# Tuning a minibinder against biphenyl 2,3-dioxygenase

Target sequence, from an alphaproteobacterial biphenyl 2,3-dioxygenase: MSLGHGDLSKASLLSPEELEQSVVITDPSLPDNPMIFISEEFEKQTGYSPEESLGKNCRFLQGPETDPLAIEVIRKALSEKDELTIDILNYAKNGAKFWNRLRIRPLYSDSGEVLFFAGAQNPISKESVRPNSIKRISD

Starting sequence of the 80-residue minibinder: MEEEIKEFGELYEEVKKSPYPTPFERYSLGFYEYVLEEFKKFSIEEILKKYNISEDKLKFLVQLYAMDLKKMLKKLRKLE

A model of the two together, with the target as the first chain:
């Protein structure tokens, strides 16, 4: 467990290693689940400052070529408070496209309530991109 | 909670004392100073109400800010 505890303690749910990565924290109790924290690596990767990012939903990184199915899968995972790994096309501040292997996980209080979501961004090559429908589960 | 605020303040003071220019930072050093001044002016309960935030969330945020300062100190120590 990357947080150093065997439980859901919120105080130790994010490791120093995670803080060294491109990570954001969002608050689902606020309207539209805004970012309330961004890491230094997120700023370097996207080009957006904390002033430009905080208070906004991460969708502002999306653009014309972002797959609407990926957007819907993310929306559903957040609604159901599920962990998710998904490849999504994002746009940096300078307009450069980059593929992001996005990992989303809930961060829980001691009582088991979701306090925040953590979203970790991992840039990947276009050749590594996985289709959103690679695994058929429904039906 | 008091222990988390104390650690954050100690880290801030250590960064502030560095003879080197601080590296570019996501939050300015003045932001961390503002946060500490809030804890001097208001009780934890008053801060929770002022910002409409739970104690659990505030504790988490203070710890995140402290981790940021630790990262900044690590960078500053490489300059020494």
């Amino acid at each position: 467990m990357s947080l150093g505890h065997g439980d859901l303690s919120k105080a130790s749910l994010l490791s120093p290693e995670e803080l060294e990565q491109s990570v954001v924290i969002t608050d689902p109790s606020l309207p539209d689940n805004p970012m309330i924290f961004i890491s230094e690596e997120f700023e370097k990767q996207t080009g957006y400052s904390p002033e430009e990012s905080l208070g906004k939903n991460c969708r502002f990184l999306q653009g014309p070529e972002t797959d609407p199915l990926a957007i819907e899968v993310i929306r559903k995972a957040l609604s159901e408070k599920d962990e998710l790994t998904i490849d999504i096309l994002n746009y940096a501040k300078n307009g450069a496209k980059f593929w992001n292997r996005l990992r989303i996980r809930p961060l829980y209080s001691d009582s088991g309530e979701v306090l925040f979501f953590a979203g970790a961004q991992n840039p990947i090559s276009k050749e590594s991109v996985r289709p959103n429908s690679i695994k058929r589960i429904s039906d | 909670m008091e222990e988390e605020i104390k650690e954050f303040g100690e880290l801030y003071e250590e960064v502030k004392k560095s003879p080197y220019p601080t590296p570019f930072e996501r939050y300015s050093l003045g932001f961390y100073e503002y946060v500490l001044e809030e804890f001097k002016k208001f009780s934890i309960e008053e801060i929770l109400k002022k910002y409409n935030i739970s104690e659990d969330k505030l504790k988490f945020l203070v710890q995140l800010y402290a981790m940021d300062l630790k990262k900044m100190l690590k960078k500053l120590r490489k300059l020494e």

The site centres on hydrophobic strand residues of the target, F37, L107, L115 and F116, together with L14 in a loop. Around them lie the acidic E20, D27 and E40. The binder lays helix 4 across this surface, while its Y27, on helix 2, rests against target P50 and L54.

All structures and binding effects here are computed rather than measured. Each mutant is built from, and compared with, the best design so far, called the parent.

## Helix 4 and the hydrophobic patch

Bearing the D56A and M67A substitutions, the binder is predicted to bind the target less strongly. In the parent, D56 lies against target L115, and M67 covers target L14, S15 and P16. Alanine shortens both side chains and probably gives up packing, but the mutant cannot be placed reliably on the target, so its contacts are uncertain.

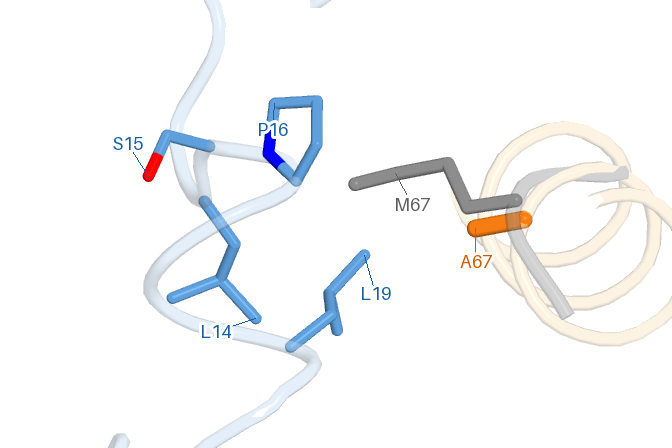
M67A near target L14, S15, P16 and L19, with the old side chain gray, the new one orange and target residues blue. Dashes in these pictures mark polar contacts in a single prediction; the description keeps to bonds found in a majority of the models.

In comparison to the parent, the binder carrying D56R and L64F shows a predicted loss of affinity. One substitution reverses the charge beside target L115, and the other puts a rigid ring where leucine meets target L14 and F37. No dependable binding mode emerges, and either change could be responsible.

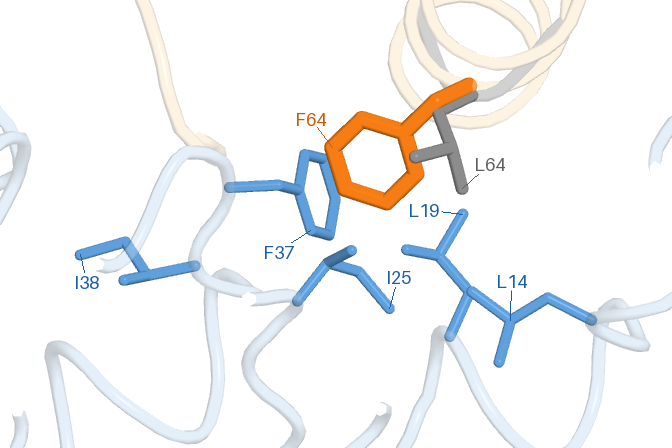
L64F overlaid on the parent's pose, near target L14, I25 and F37.

The M67F form of the binder is expected to grip the target less tightly. The modelled complex becomes uncertain even though the position stays hydrophobic. Flexible methionine may follow the contour of target L14, S15 and P16, where a loop enters a helix, better than a flat ring can.

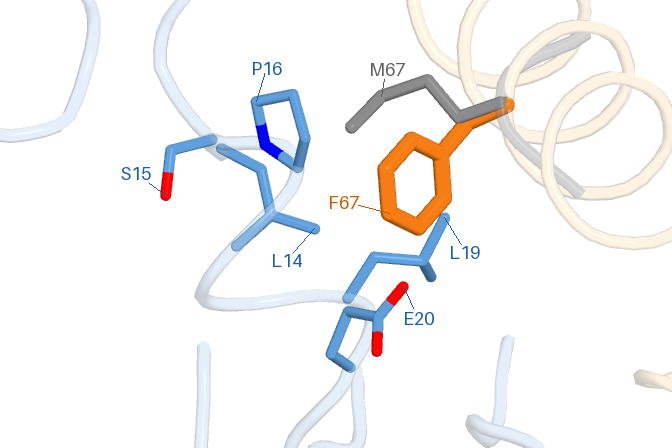
M67F overlaid on the parent's pose, near target L14, S15 and P16.

## The two ends of helix 4

Our model suggests that D56V with K57I hinders recognition of the target. The parent's K57 forms a salt bridge with target D27, hydrogen bonds to S29 and lies along L115 and F116. Isoleucine cannot supply those polar interactions, and both new residues are beta-branched, which helices tend to disfavor. Either effect might explain why the mutant finds no settled position.

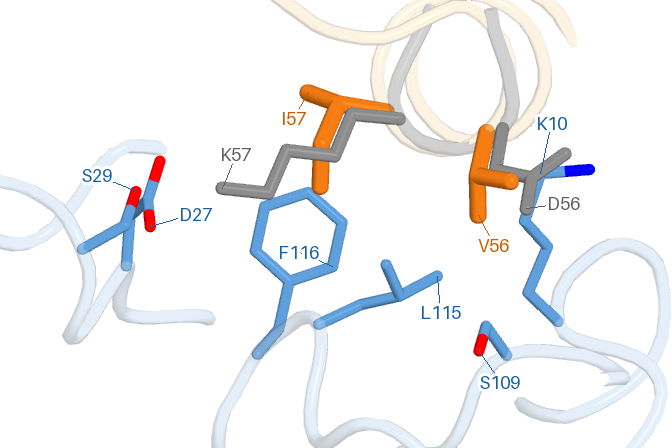
K57I and D56V overlaid on the parent's pose, near target D27, S29, L115 and F116.

Once K57Y and L64M are introduced, the binder is predicted to bind more loosely. Tyrosine removes the positive charge facing target D27, while methionine changes the shape presented to target L14 and F37. The lost salt bridge is a plausible cause, but the new contacts are unresolved and the two effects cannot be separated.

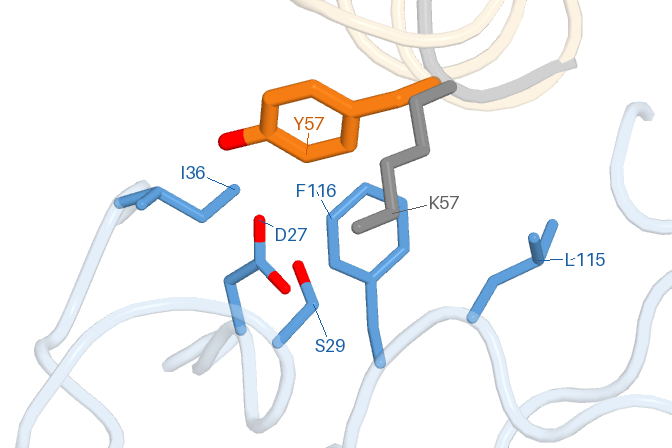
K57Y overlaid on the parent's pose, near target D27, S29 and F116.

Bearing K74R, the binder is expected to bind less strongly. K74 has no stable partner on the target, and arginine preserves its charge, yet the mutant has no reliable placement. The contacts do not explain this result.

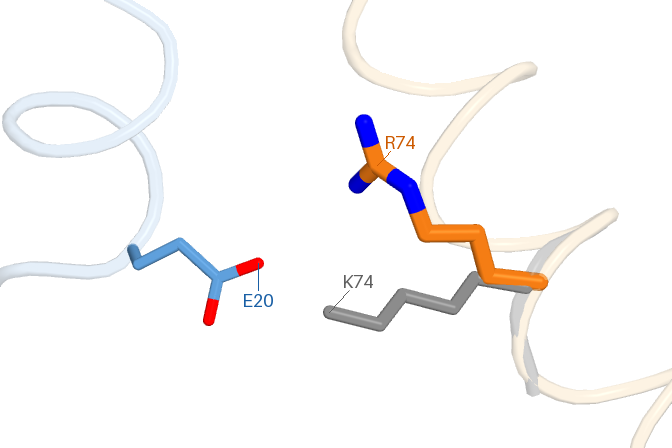
K74R overlaid on the parent's pose, near target E20.

Compared with the parent, the binder carrying D56F and L64I shows a drop in computed affinity. Phenylalanine adds bulk by target L115, and isoleucine moves a branch closer to the backbone opposite target L14 and F37. The resulting arrangement is uncertain, so a poorer fit at either place is only a possibility.

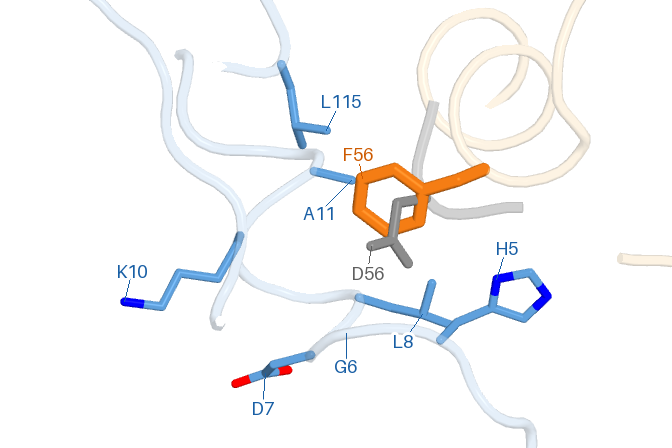
D56F near target L8, K10, A11 and L115.

The form with K57H and K75R is predicted to grip the target less tightly. In the parent, these lysines make salt bridges at opposite ends of the binding face, K57 with target D27 and K75 with target E40. Histidine is shorter and mostly neutral, so it may fail to hold D27, while arginine keeps a positive charge at a position close to target K44. The mutant's orientation is too doubtful to tell which matters.

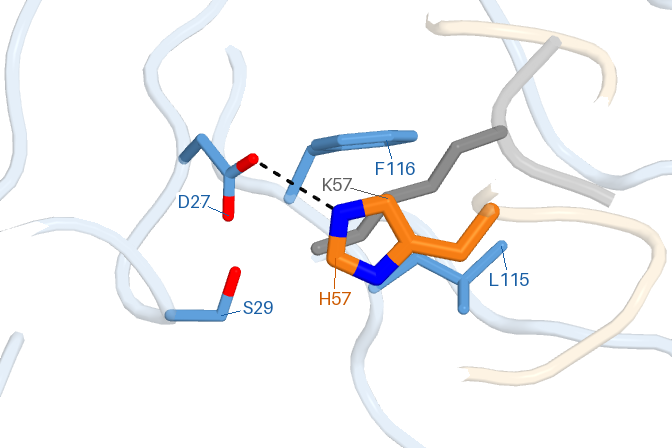
K57H near target D27, S29, L115 and F116.

## Facing the target's L14 loop and strands

Our model suggests that M67H hinders recognition of the target. Methionine's packing against target L14, S15 and P16 gives way to an ill-defined complex. Both a polar ring and a nonpolar one have now fared worse here, which suggests that shape or flexibility matters.

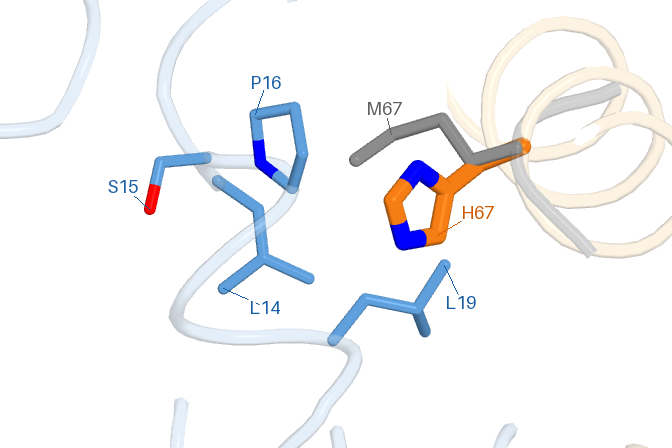
M67H overlaid on the parent's pose, near target L14, S15 and P16.

Once D56K is in place, the binder is expected to bind more loosely. Aspartate's contact with target L115 offers no clear explanation, and lysine's contacts cannot be assigned. One possibility lies within the binder, since a negative charge near the start of a helix often stabilizes it.

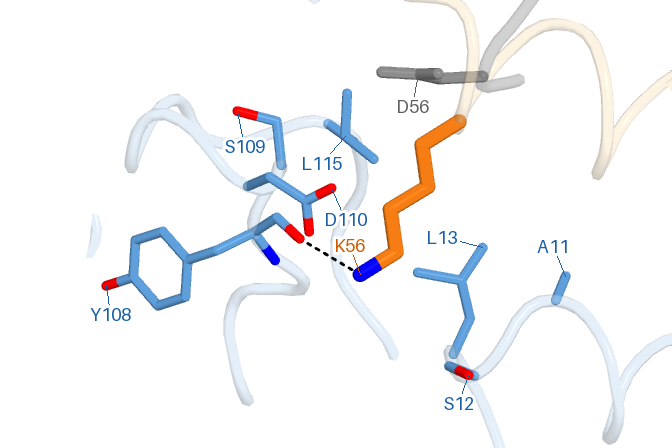
D56K near target S109, D110 and L115.

Bearing R26I and M67K, the binder is predicted to bind less strongly. R26, on helix 2, makes no lasting target contact, whereas M67 covers target L14, S15 and P16. Lysine is flexible like methionine, but its charge may be costly to bury there. With no trustworthy placement for the mutant, and R26I changing alongside, that remains an inference.

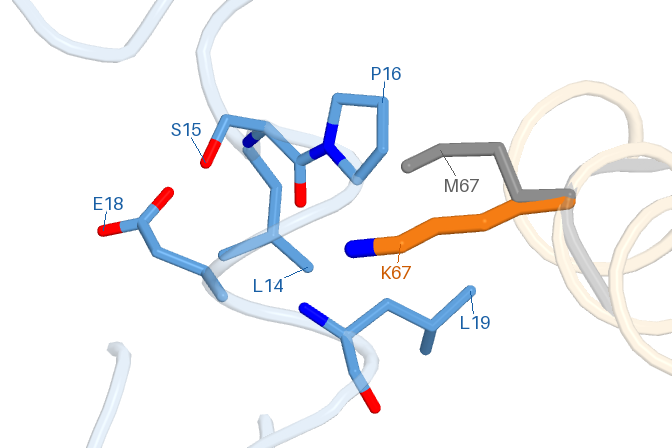
M67K overlaid on the parent's pose, near target L14, P16 and E18.

Relative to the parent, the binder carrying L64F and K75D shows a loss of modelled affinity. Aspartate would turn the attraction to target E40 into repulsion, and phenylalanine may crowd target L14 and F37. No clear docking emerges. Both mutants containing L64F fare worse, but neither tests it alone.

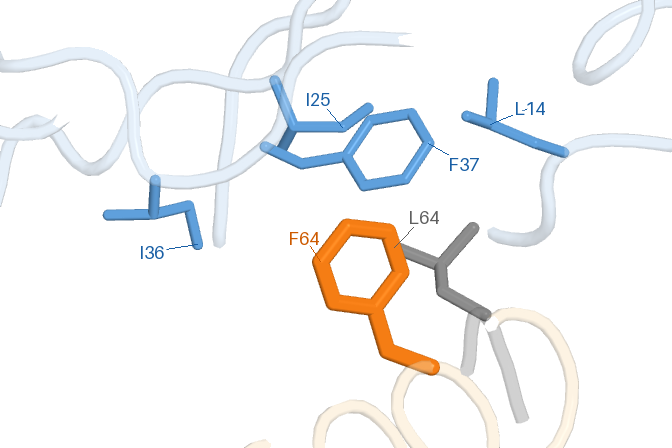
L64F near target L14, I25, I36 and F37.

The K57A form is expected to grip the target less tightly. Alanine can make neither the salt bridge to target D27 nor the hydrogen bond to S29, and it offers little surface to L115 and F116. Although the mutant's position is unresolved, this single substitution supports a role for the lysine itself.

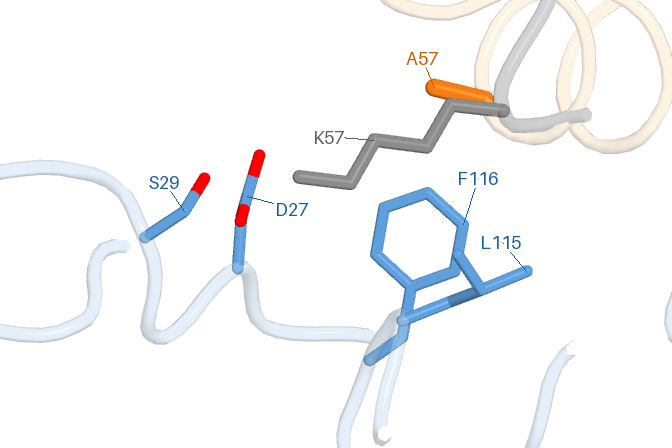
K57A overlaid on the parent's pose, near target D27, S29 and F116.

Our model suggests that F60T weakens recognition of the target. The parent's ring sits against target L107 and F116, and the mutant lacks a well-defined binding mode. A small, polar threonine probably leaves this hydrophobic surface poorly covered.

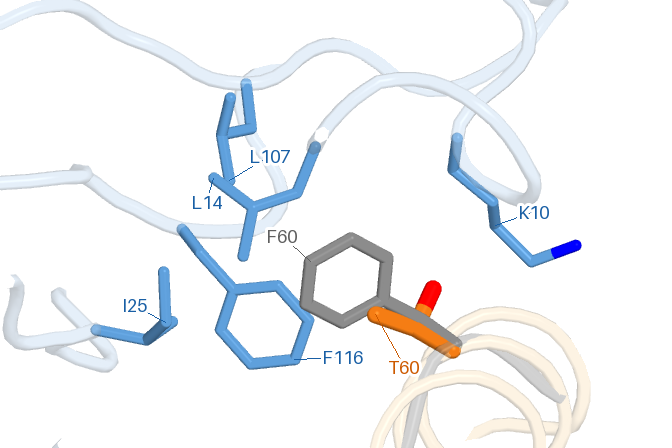
F60T overlaid on the parent's pose, near target L14, L107 and F116.

Once D56A is made on its own, the binder is predicted to bind more loosely. It trims the side chain that meets target L115 and leaves the docking uncertain. The earlier result for D56A with M67A therefore cannot be blamed on the missing methionine alone.

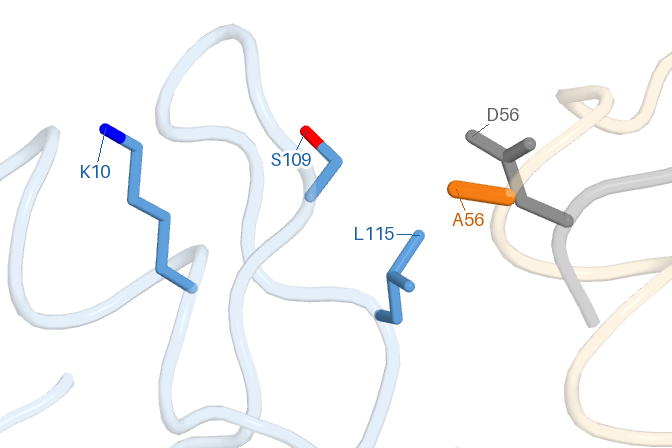
D56A near target K10, S109 and L115.

## The supporting helices and the interface rim

Bearing I47V, the binder is predicted to bind more strongly, and this mutant becomes the parent. Position 47 lies on helix 3, where neither isoleucine nor valine keeps in contact with the target, so direct interactions do not explain the gain. The smaller side chain might adjust how the binder's helices sit together.

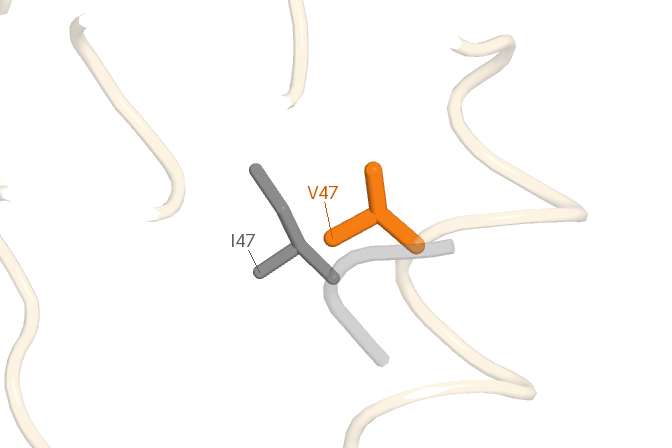
I47V, with no target residue near enough to be drawn.

In comparison to this parent, the binder carrying Q63D shows about the same predicted affinity. Q63, on helix 4, touches target A11 in the starting design but now rests against target L13, which the shorter aspartate only grazes. That packing appears to contribute little, and the parent keeps its glutamine.

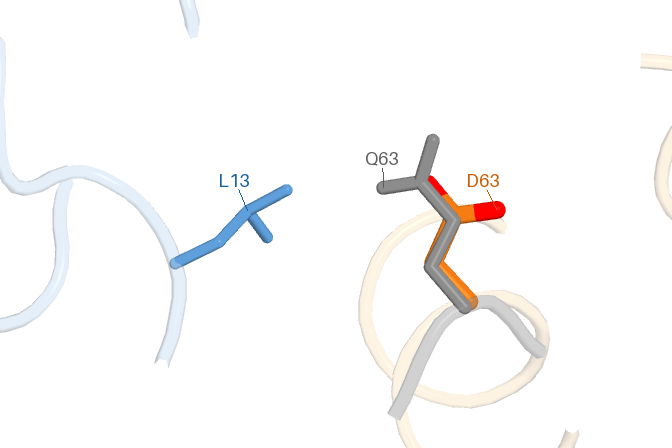
Q63D beside target L13.

The form with F24H and K74R is predicted to grip the target far more tightly, and both substitutions join I47V in the parent. Neither old side chain engages the target consistently. H24, on helix 2, now hydrogen bonds to the backbone of target I38 and E40, as well as to E43, and nestles against these same residues. R74, on helix 4, forms a salt bridge with target E20.

Elsewhere, binder T22 gains a hydrogen bond to target E40 and binder Y27 adds packing against target E51, although binder E25 comes close to the like charge of E40. Histidine plausibly suits this polar patch because its ring can make hydrogen bonds that phenylalanine cannot. Still, the credit belongs to the pair: F24H is never tested alone, and K74R alone fared worse in a parent that lacked I47V.

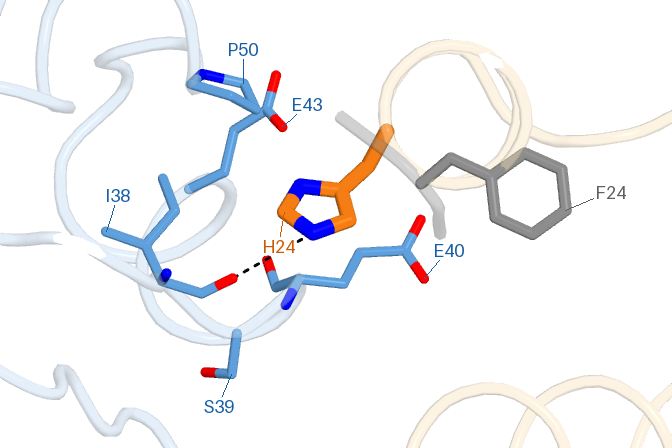
F24H near target I38, E40 and E43, with the old binder overlaid on the new pose.

Our model suggests that Q63Y greatly hinders recognition of the target, so the parent stays as it is. Glutamine only brushes target L13, whereas tyrosine hydrogen bonds to the backbone of target L14. However, binder H24 loses its packing against target E43, and binder D56 comes near the like-charged target D110. The large ring may shift the whole binder, gaining a local bond at greater cost elsewhere.

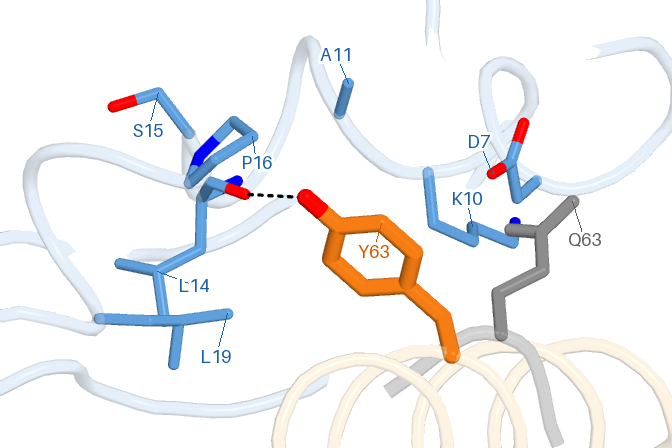
Q63Y near target A11, L14, S15 and P16.

## The interface as a whole

The best design carries F24H, I47V and K74R, and is predicted to bind far better than the starting design.

Final sequence: MEEEIKEFGELYEEVKKSPYPTPHERYSLGFYEYVLEEFKKFSIEEVLKKYNISEDKLKFLVQLYAMDLKKMLRKLRKLE

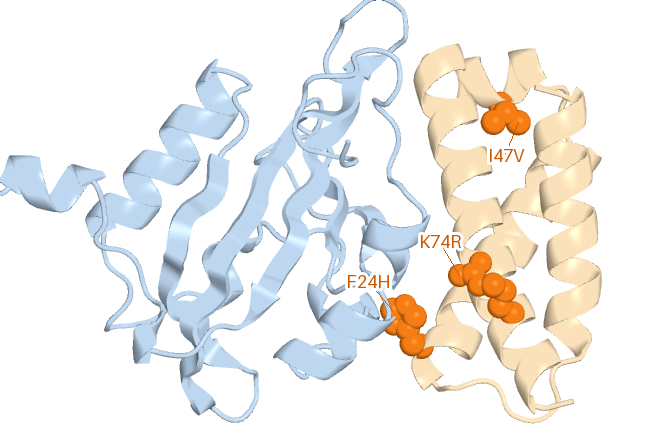
The final complex, with the target pale blue, the binder pale orange and the side chains changed by F24H, I47V and K74R as orange spheres.

The predictions favor a hydrophobic centre on binder helix 4: aromatic F60 against target L13, L107 and F116, L64 against target F37, and flexible M67 across target L14, S15, P16 and L19. Long, positive side chains flank it, with binder K57, R74 and K75 pairing with target D27, E20 and E40, respectively. On helix 2, they favor a hydrogen-bonding histidine at position 24, in combination with R74, while Y27 covers target P50, E51 and L54. They also prefer aspartate at binder position 56 and valine at 47, for reasons the contacts leave open.

The predictions argue against removing the binder's K57, shrinking F60 to threonine, or placing a ring at position 67. These warnings come from a starting complex that even a mild substitution unsettles, so they may partly reflect its fragility, and L64 and K75 are varied only alongside other residues. At binder position 63, the predictions accept glutamine or the smaller aspartate and strongly disfavor bulky tyrosine.